# Tuning a minibinder against an AraC-type domain

The target is an AraC-type arabinose-binding/dimerisation domain-containing protein from unclassified Betaproteobacteria.

Target sequence: MDNDLKIVRREQSARSRQHRGVLTQVIFECDALEVLRTEMDAGSAFDSLEFGDFSAVHFVIGGTPVFRTQHQSADLMPGDSIIFNDERPYTILNGAPSRSVILSILFKTFVTETRA

Starting binder sequence: SLVSFDVSYLTDSLKKLIDDFTEGFAIFFNNMYDSEWKLKREEVKKEGDIVYVRLIFVDEDGNELEAFLTLKKTSDGKYEVIRVSLDLDSSSSN

Folding the sequences together gives this model.
């Protein structure tokens, strides 16, 4: 367990992590992927480097976060989705005074078995 | 065959992976929209080390959502998702 990481293991907050105004909850996890719900306080940022080197899909449920890479920036609104296949690192920043809520899939590296 | 499932050598392990993707996307769509989404059809095409996967989900009203995955087999026998795309504006008129 890392010093910057808080794990809340109660039923109402099971499998959640809070770090610098970003609350991330794992909704579903298997060998191939994780589905996350992320709540971002005003001024907080979600950094792709914190979740490894995998493809991701992010969908804005609420708020007006900003997506940023080294080469581009885009303002997002509820209903917008972002698909990151190979453009890393990136940051999702909540610069608005209200909370932003993002639903995500993170794809893991996985091993397939050969048949019998 | 020119179409999915022609690669029976890898079918069982690929089926398991596709089932995992299907459950994950269904949960993702359920949380994105206030409805229950189920797999309607899956299409798989293998071209060498590349596997293209298309998953079509339907809700109780007949609306459709599609997820596309491109997988690449690495030298250590693992698969990586190298591309994802979604079609969130789809609906079947038929």
């Amino acid at each position: 367990m890392d010093n910057d990481l808080k794990i809340v293991r109660r039923e109402q907050s099971a499998r959640s992590r809070q770090h610098r105004g970003v609350l991330t909850q794992v909704i579903f996890e298997c060998d191939a992927l994780e589905v996350l719900r992320t709540e971002m306080d005003a001024g907080s940022a979600f950094d792709s480097l914190e979740f490894g080197d995998f493809s991701a899909v992010h969908f804005v449920i609420g708020g007006t976060p900003v997506f940023r890479t080294q080469h581009q920036s885009a303002d997002l609104m509820p209903g917008d989705s972002i698909i990151f296949n190979d453009e890393r690192p990136y940051t999702i920043l909540n610069g608005a005074p209200s909370r932003s809520v993002i639903l995500s899939i993170l794809f893991k590296t996985f091993v397939t078995e050969t048949r019998a | 065959s020119l179409v999915s499932f022609d690669v029976s050598y890898l079918t069982d392990s690929l089926k398991k992976l596709i089932d995992d993707f299907t459950e994950g996307f269904a949960i993702f769509f359920n949380n994105m929209y206030d409805s229950e989404w189920k797999l309607k059809r899956e299409e798989v095409k293998k071209e060498g080390d590349i596997v293209y996967v298309r998953l079509i989900f339907v809700d109780e009203d007949g609306n459709e959502l599609e997820a596309f995955l491109t997988l690449k087999k690495t030298s250590d026998g693992k698969y990586e998702v190298i591309r994802v795309s979604l079609d969130l504006d789809s609906s079947s008129s038929n």

All structures and binding effects here are computed rather than measured, and may be mistaken.

## G77N

Binder G77 sits in a loop, grazing target V111 and T112. What does asparagine do here?

Prediction: Predicted binding is essentially unchanged, so the starting sequence remains the working design. N77 forms backbone hydrogen bonds with target T112, but these apparently bring little net gain.

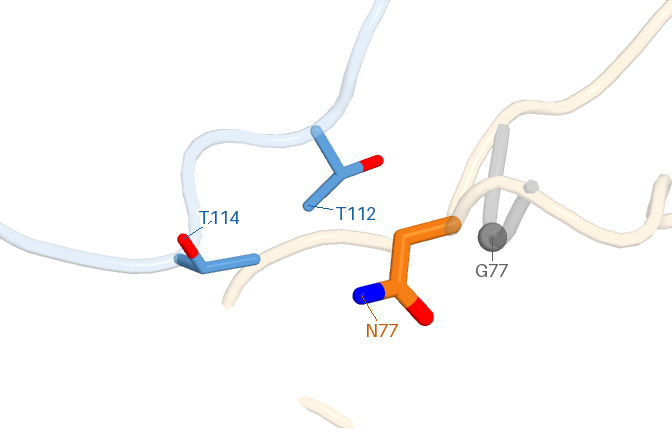
G77N beside target T112 and T114, with the old binder overlaid on the new pose (old residue gray, new orange, target blue). These views use one predicted model apiece and draw its polar contacts as dashes; the text goes by what most predictions agree on, which may be fewer bonds.

## Y9T/L10G/Y79R/L86H

Binder loop residues Y9 and L10 have no stable target contact. On strand 4, Y79 pairs its backbone with target F110 and packs against F110 and T112, while L86 rests on target I83. How do these four substitutions fare together?

Prediction: The variant is predicted to impair binding and is dropped. R79 forms a salt bridge with target E113, H86 hydrogen-bonds to target S81, and T9 and G10 stay unengaged. The binder shifts, and its F28 loses target V57. The polar contacts probably cannot replace the lost packing and backbone pairing, though no single substitution can be blamed.

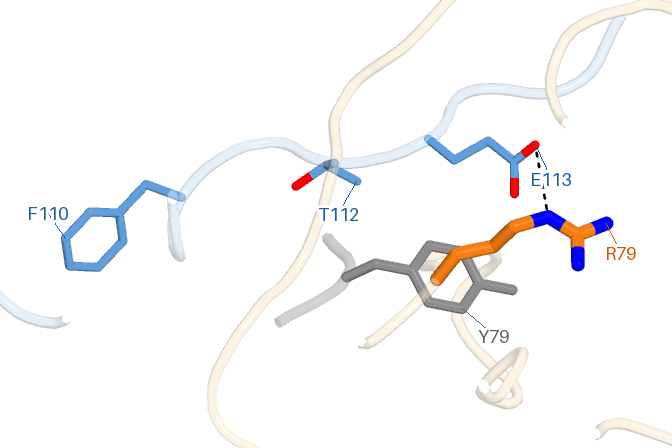
Y79R with target F110, T112 and E113.

## D20Q

On binder helix 1, D20 lies against target C30. What follows from a longer, neutral side chain?

Prediction: Predicted affinity increases, and D20Q enters the working design. Q20 keeps the C30 contact, adds packing against target A32 and hydrogen-bonds to its backbone. Glutamine's extra reach and its amide, which can donate hydrogen bonds, likely suit this target loop.

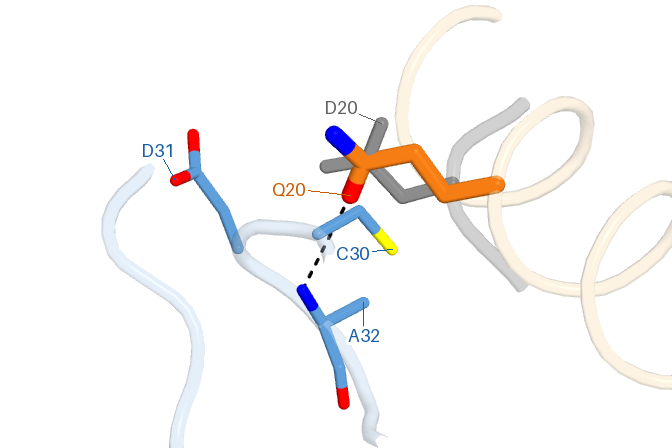
D20Q with target C30, D31 and A32.

## Y9F

In the working design, loop residue Y9 touches target R115. Does removing its hydroxyl matter?

Prediction: Predicted binding stays about the same, and Y9 is kept. F9 has no lasting target contact. Elsewhere, binder R83 gains target N85 while binder K78 loses target V111, so the small changes may cancel.

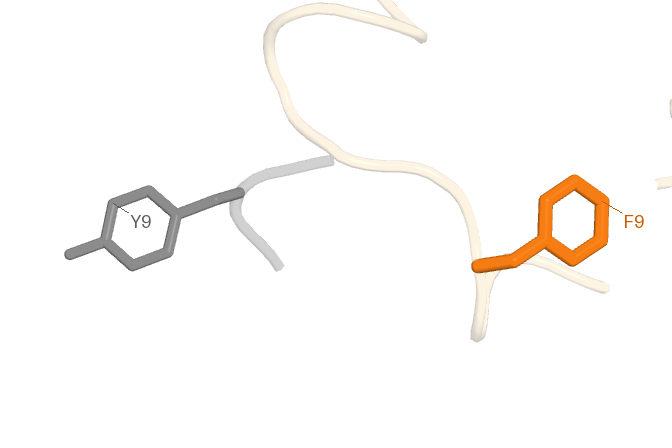
Y9F, with the old binder overlaid on the new pose and no target residue near enough to draw.

## E80Q

E80, on binder strand 4, only brushes target T109. What happens without its charge?

Prediction: The substitution is computed to be neutral and is not adopted. Q80 touches T109 just as lightly, suggesting that the charge matters little here.

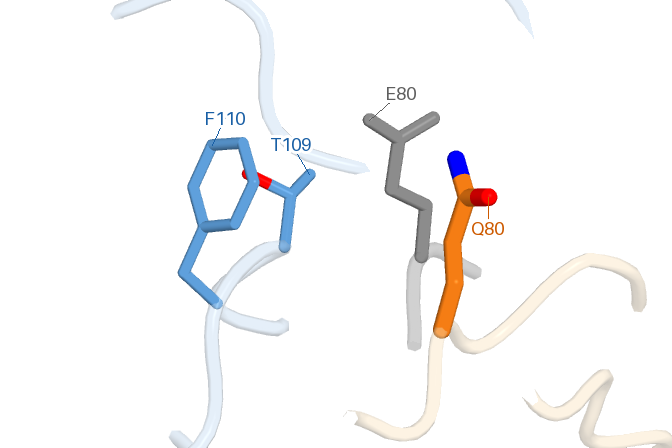
E80Q with target T109 and F110.

## I82T

Binder I82, also on strand 4, makes marginal contact with target N85. How does a smaller, polar residue compare?

Prediction: Predicted affinity holds steady, and I82 stays. T82 also just grazes N85, so this side chain seems to contribute little to the interface.

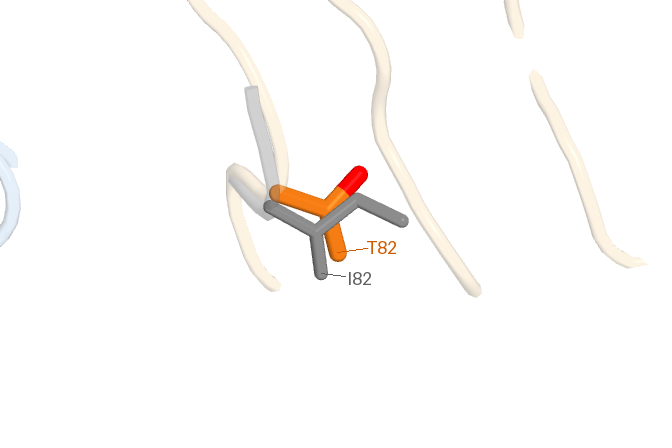
I82T, with no target residue close enough to show.

## V51T/K78V/Y79H/V81P

Binder V51, on strand 2, has no regular target partner. On strand 4, K78 packs against target F110 and V111, Y79 pairs its backbone with F110, and V81 rests on target F107. What does replacing all four do?

Prediction: Predicted binding is weaker, and the variant is discarded. V78 moves to target T112, H79 disengages, P81 only skims target F110, and T51 remains out of contact. The pose shifts, with binder F28 losing target V57 and F59, and binder L69 losing F107. Proline lacks a backbone NH and may distort the strand, but its effect is not isolated.

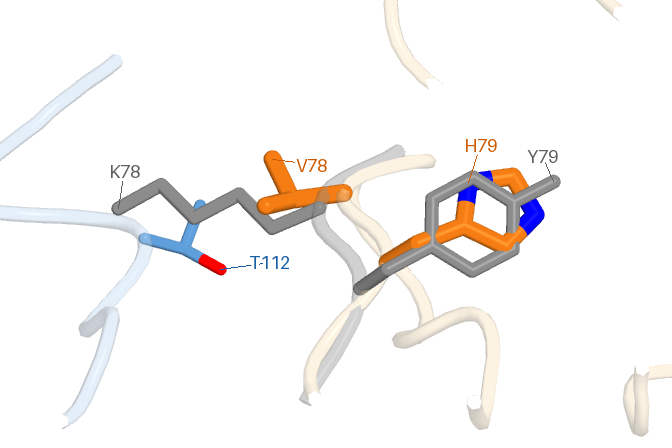
K78V and Y79H near target T112, with the old binder overlaid on the new pose.

## D6E

Binder loop residue D6 makes no consistent target contact. Does lengthening it make a difference?

Prediction: Predicted binding is unchanged, so D6 remains. Binder R83 gains contact with target N85, but E6 finds no stable partner, which probably explains the flat result.

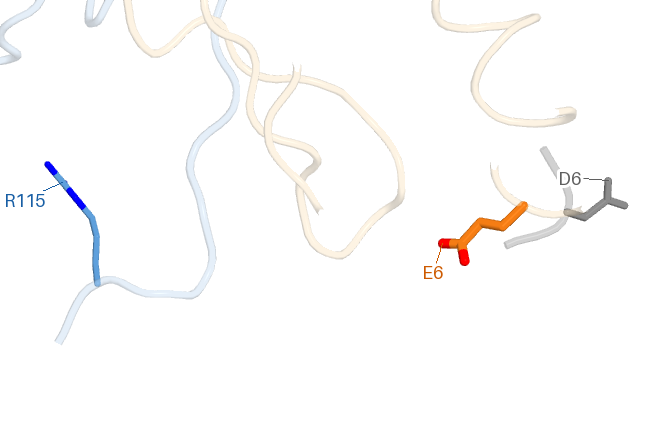
D6E with target R115.

## F28I

F28, on binder helix 1, packs against target strand residues V35, V57, F59, L103, S104 and I105. What is the effect of isoleucine?

Prediction: Predicted affinity decreases sharply, and F28 is retained. I28 keeps V35, F59, L103 and I105 but misses V57 and S104. The binder shifts, with its M32 gaining target I61 and its L86 gaining target F59. A shorter, branched side chain probably cannot fill this hydrophobic surface as the ring does.

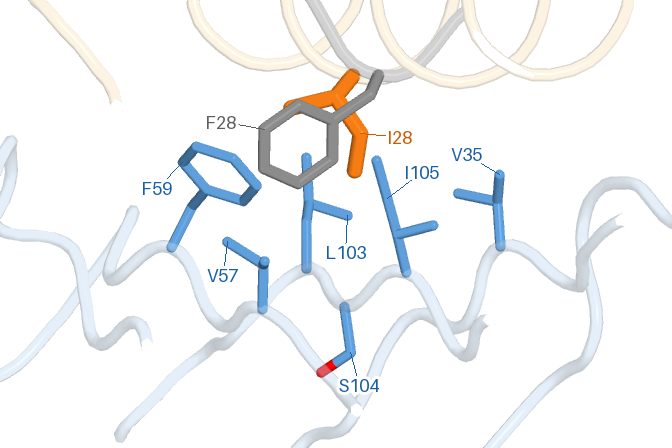
F28I with target V35, V57, F59, L103, S104 and I105.

## F28A

Binder F28 covers that same patch, including target V35, L103 and I105. How does helix-favoring alanine perform?

Prediction: This is computed to be strongly unfavorable and is rejected. A28 scarcely reaches V35, L103 and I105. Binder L86 picks up target F59, and binder K78 trades target V111 for T112. Both replacements suggest that this site needs a large hydrophobic side chain.

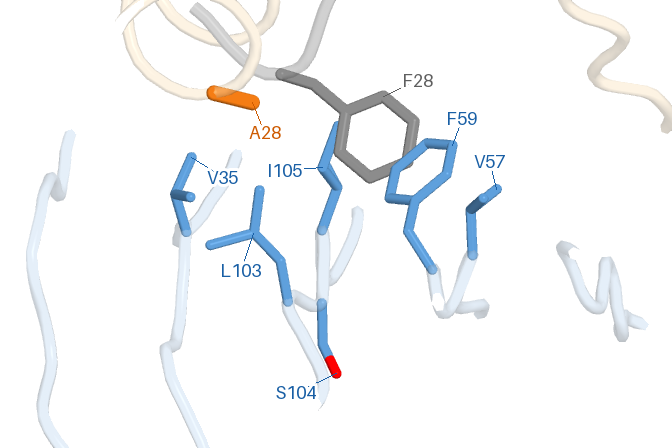
F28A with target V35, V57, F59, L103, S104 and I105.

## S85D

On binder strand 4, S85 lightly touches target I83. What does a negative charge do here?

Prediction: S85D is predicted to improve binding and joins the working design. D85 still only grazes I83, so local contacts do not explain the gain. Farther away, binder S13 packs against and hydrogen-bonds to target E113, binder L17 gains target V111, and binder F28 loses target F59.

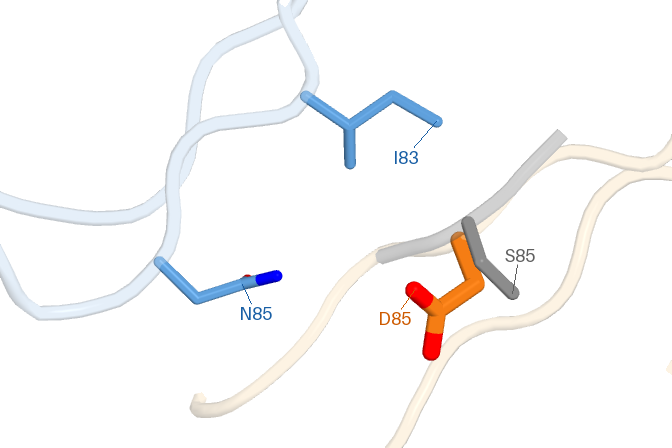
S85D with target I83 and N85.

## G77N

Binder loop residue G77 now brushes target E113. How does asparagine fare in this setting?

Prediction: Predicted binding is about the same, and the variant is set aside. N77 skims target V111, T112 and E113, while binder S13 loses its hydrogen bond to E113. Such light contacts probably add little.

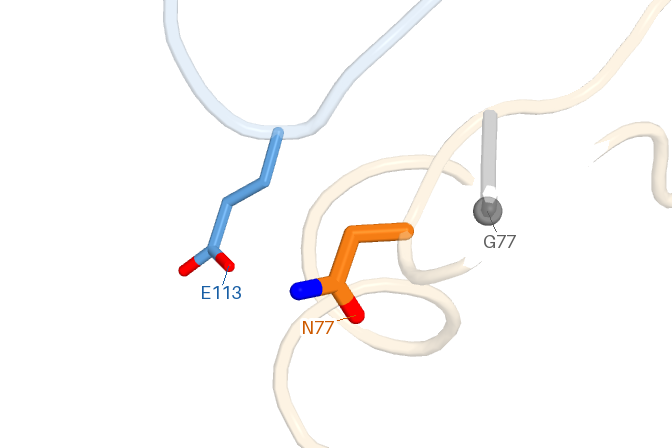
G77N with target E113.

## Y33K

Y33, on binder helix 1, has no persistent target contact. What happens when it becomes lysine?

Prediction: The change is computed to be neutral, and Y33 stays. Binder F28 regains target F59, but K33 is itself unengaged, which likely explains the tolerance.

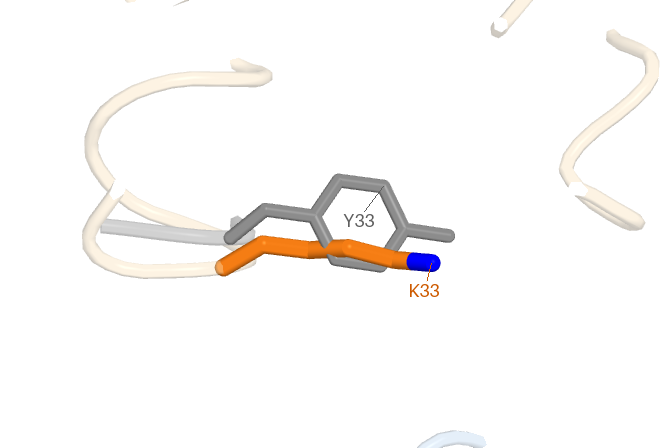
Y33K, with no target residue within drawing range.

## I27V

Binder I27, on helix 1, leans on target F28. Does trimming one carbon matter?

Prediction: Predicted affinity is level, so the binder keeps I27. V27 touches target I27, F28 and V35. The smaller side chain may spread similar hydrophobic packing over more neighbors.

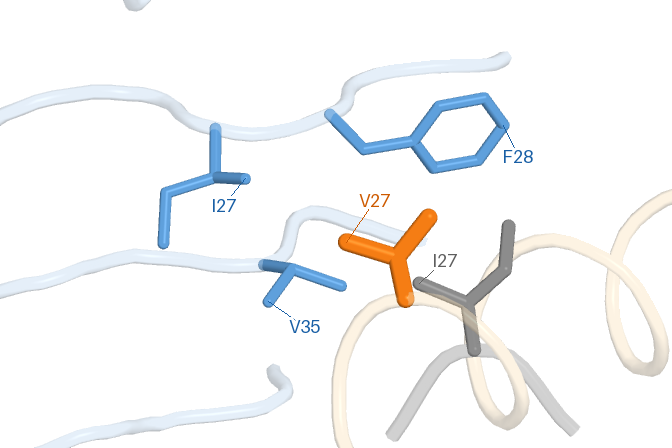
Binder I27V with target I27, F28 and V35.

## M32H

M32, on binder helix 1, packs against target F59. How does histidine compare?

Prediction: Predicted binding is much weaker, and M32 is kept. H32 contacts target F59 and I61, binder L88 gains F59, and binder V84 loses target V57. Burying a polar, rigid ring against this nonpolar patch is probably costly, whereas flexible methionine can adapt to it.

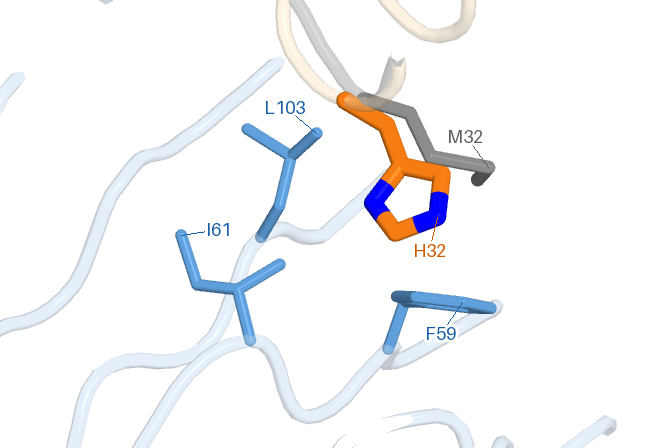
M32H with target F59, I61 and L103, the old binder overlaid on the new pose.

## F21L/F25Y/V51T/G77N

On binder helix 1, F21 contacts target A32 and F107, and F25 contacts target I105 and F107. Binder V51 on strand 2 is unengaged, and loop residue G77 grazes target E113. What does this combination do?

Prediction: Predicted binding is stronger, and all four substitutions enter the working design. L21 and Y25 keep the same partners, T51 stays unengaged, and N77 pairs its backbone with target T112. Binder S13 moves from E113 to T112, while binder K16 and L17 settle against target F110, with L17 leaving target V111.

A better fit along this target loop may be responsible, but no one substitution earns the credit. G77N alone is neutral in both earlier settings, even where it forms the same backbone bond.

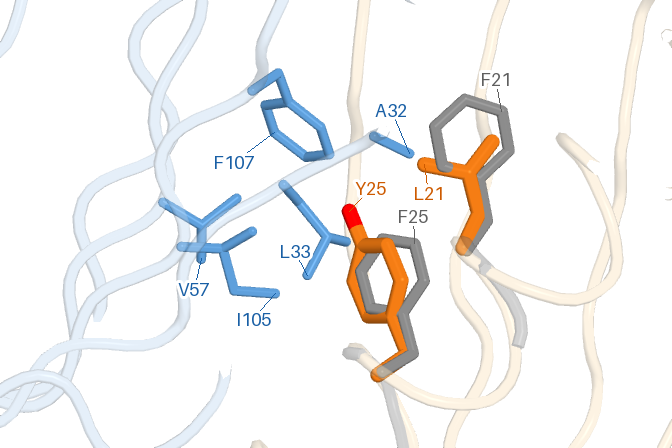
F21L and F25Y with target A32, L33, V57, I105 and F107.

## I82T

Binder I82, on strand 4, now skims target S55 and N85. What does threonine do in this background?

Prediction: Predicted binding is again unchanged, and I82 remains. T82 makes only glancing contacts with target F54, S55 and N85, probably too slight to matter.

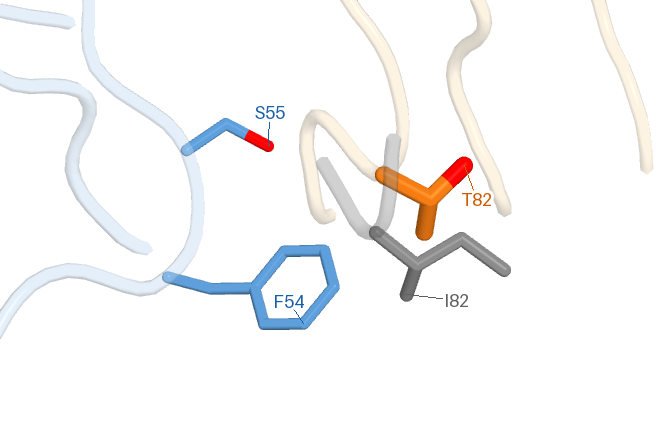
I82T with target F54 and S55.

## S13L

S13, on binder helix 1, rests against target T112. What comes of a larger, nonpolar side chain?

Prediction: Predicted affinity is much the same, so S13 stays. L13 reaches target F110 as well as T112, but extra packing at the rim of the interface may be worth little.

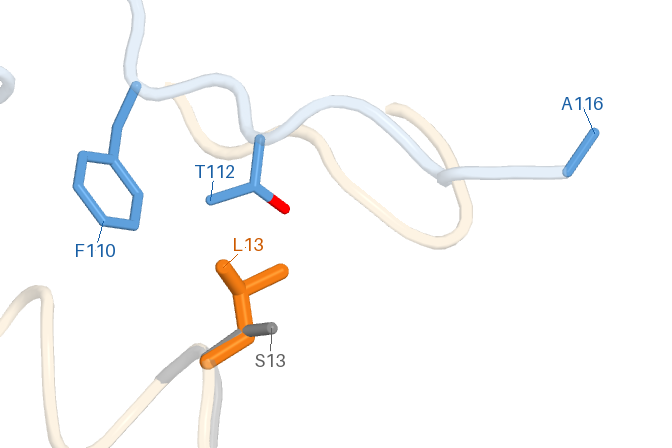
S13L with target F110, T112 and A116.

## L69M

L69, on binder strand 3, touches target F107. How does methionine fare?

Prediction: The substitution is computed to be neutral and is not carried forward. M69 has no stable target contact, suggesting that the leucine's contact with F107 is dispensable.

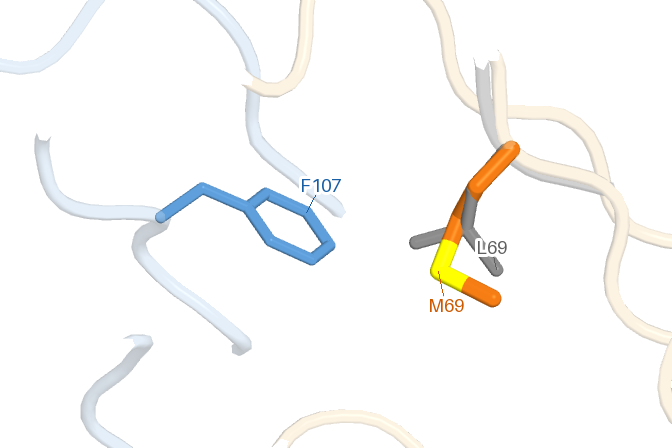
L69M with target F107.

## The resulting design: D20Q/F21L/F25Y/V51T/G77N/S85D

The best design overall carries these six substitutions. Its predicted binding is far stronger than that of the starting binder, and its interface is modelled with confidence.

Final binder sequence: SLVSFDVSYLTDSLKKLIDQLTEGYAIFFNNMYDSEWKLKREEVKKEGDITYVRLIFVDEDGNELEAFLTLKKTSDNKYEVIRVDLDLDSSSSN

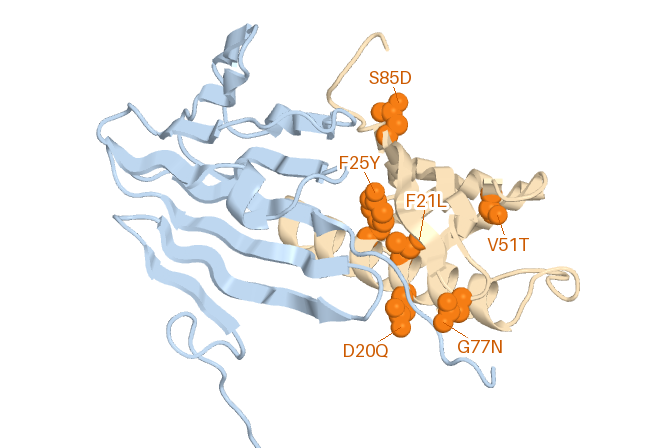
The final complex, with the target pale blue, the binder pale orange and side chains that differ from the start as orange spheres.

## What this target wants from a binder

The predictions favor a helix that lays hydrophobic side chains across the target's strands. Binder position 28 does best with a large ring, phenylalanine, over target V35, V57, F59, L103 and I105. Position 32 favors flexible, nonpolar methionine beside target F59. Binder L21, Y25 and V81 supply packing around target F107, while Q20 offers a neutral amide to the backbone of target D31 and A32.

They also favor keeping binder strand 4 seated, with Y79 paired to the backbone of target F110, V84 bonded to target N85, and L86 against target V57 and I83. Aspartate is favored at binder position 85, without a clear structural reason.

On these predictions, avoid shrinking binder F28, placing histidine at 32, or combining substitutions that cost strand 4 its pairing and packing. The single substitutions tried at binder positions 6, 9, 13, 27, 33, 69, 77, 80 and 82 make little difference, and gaining contacts does not by itself raise predicted affinity.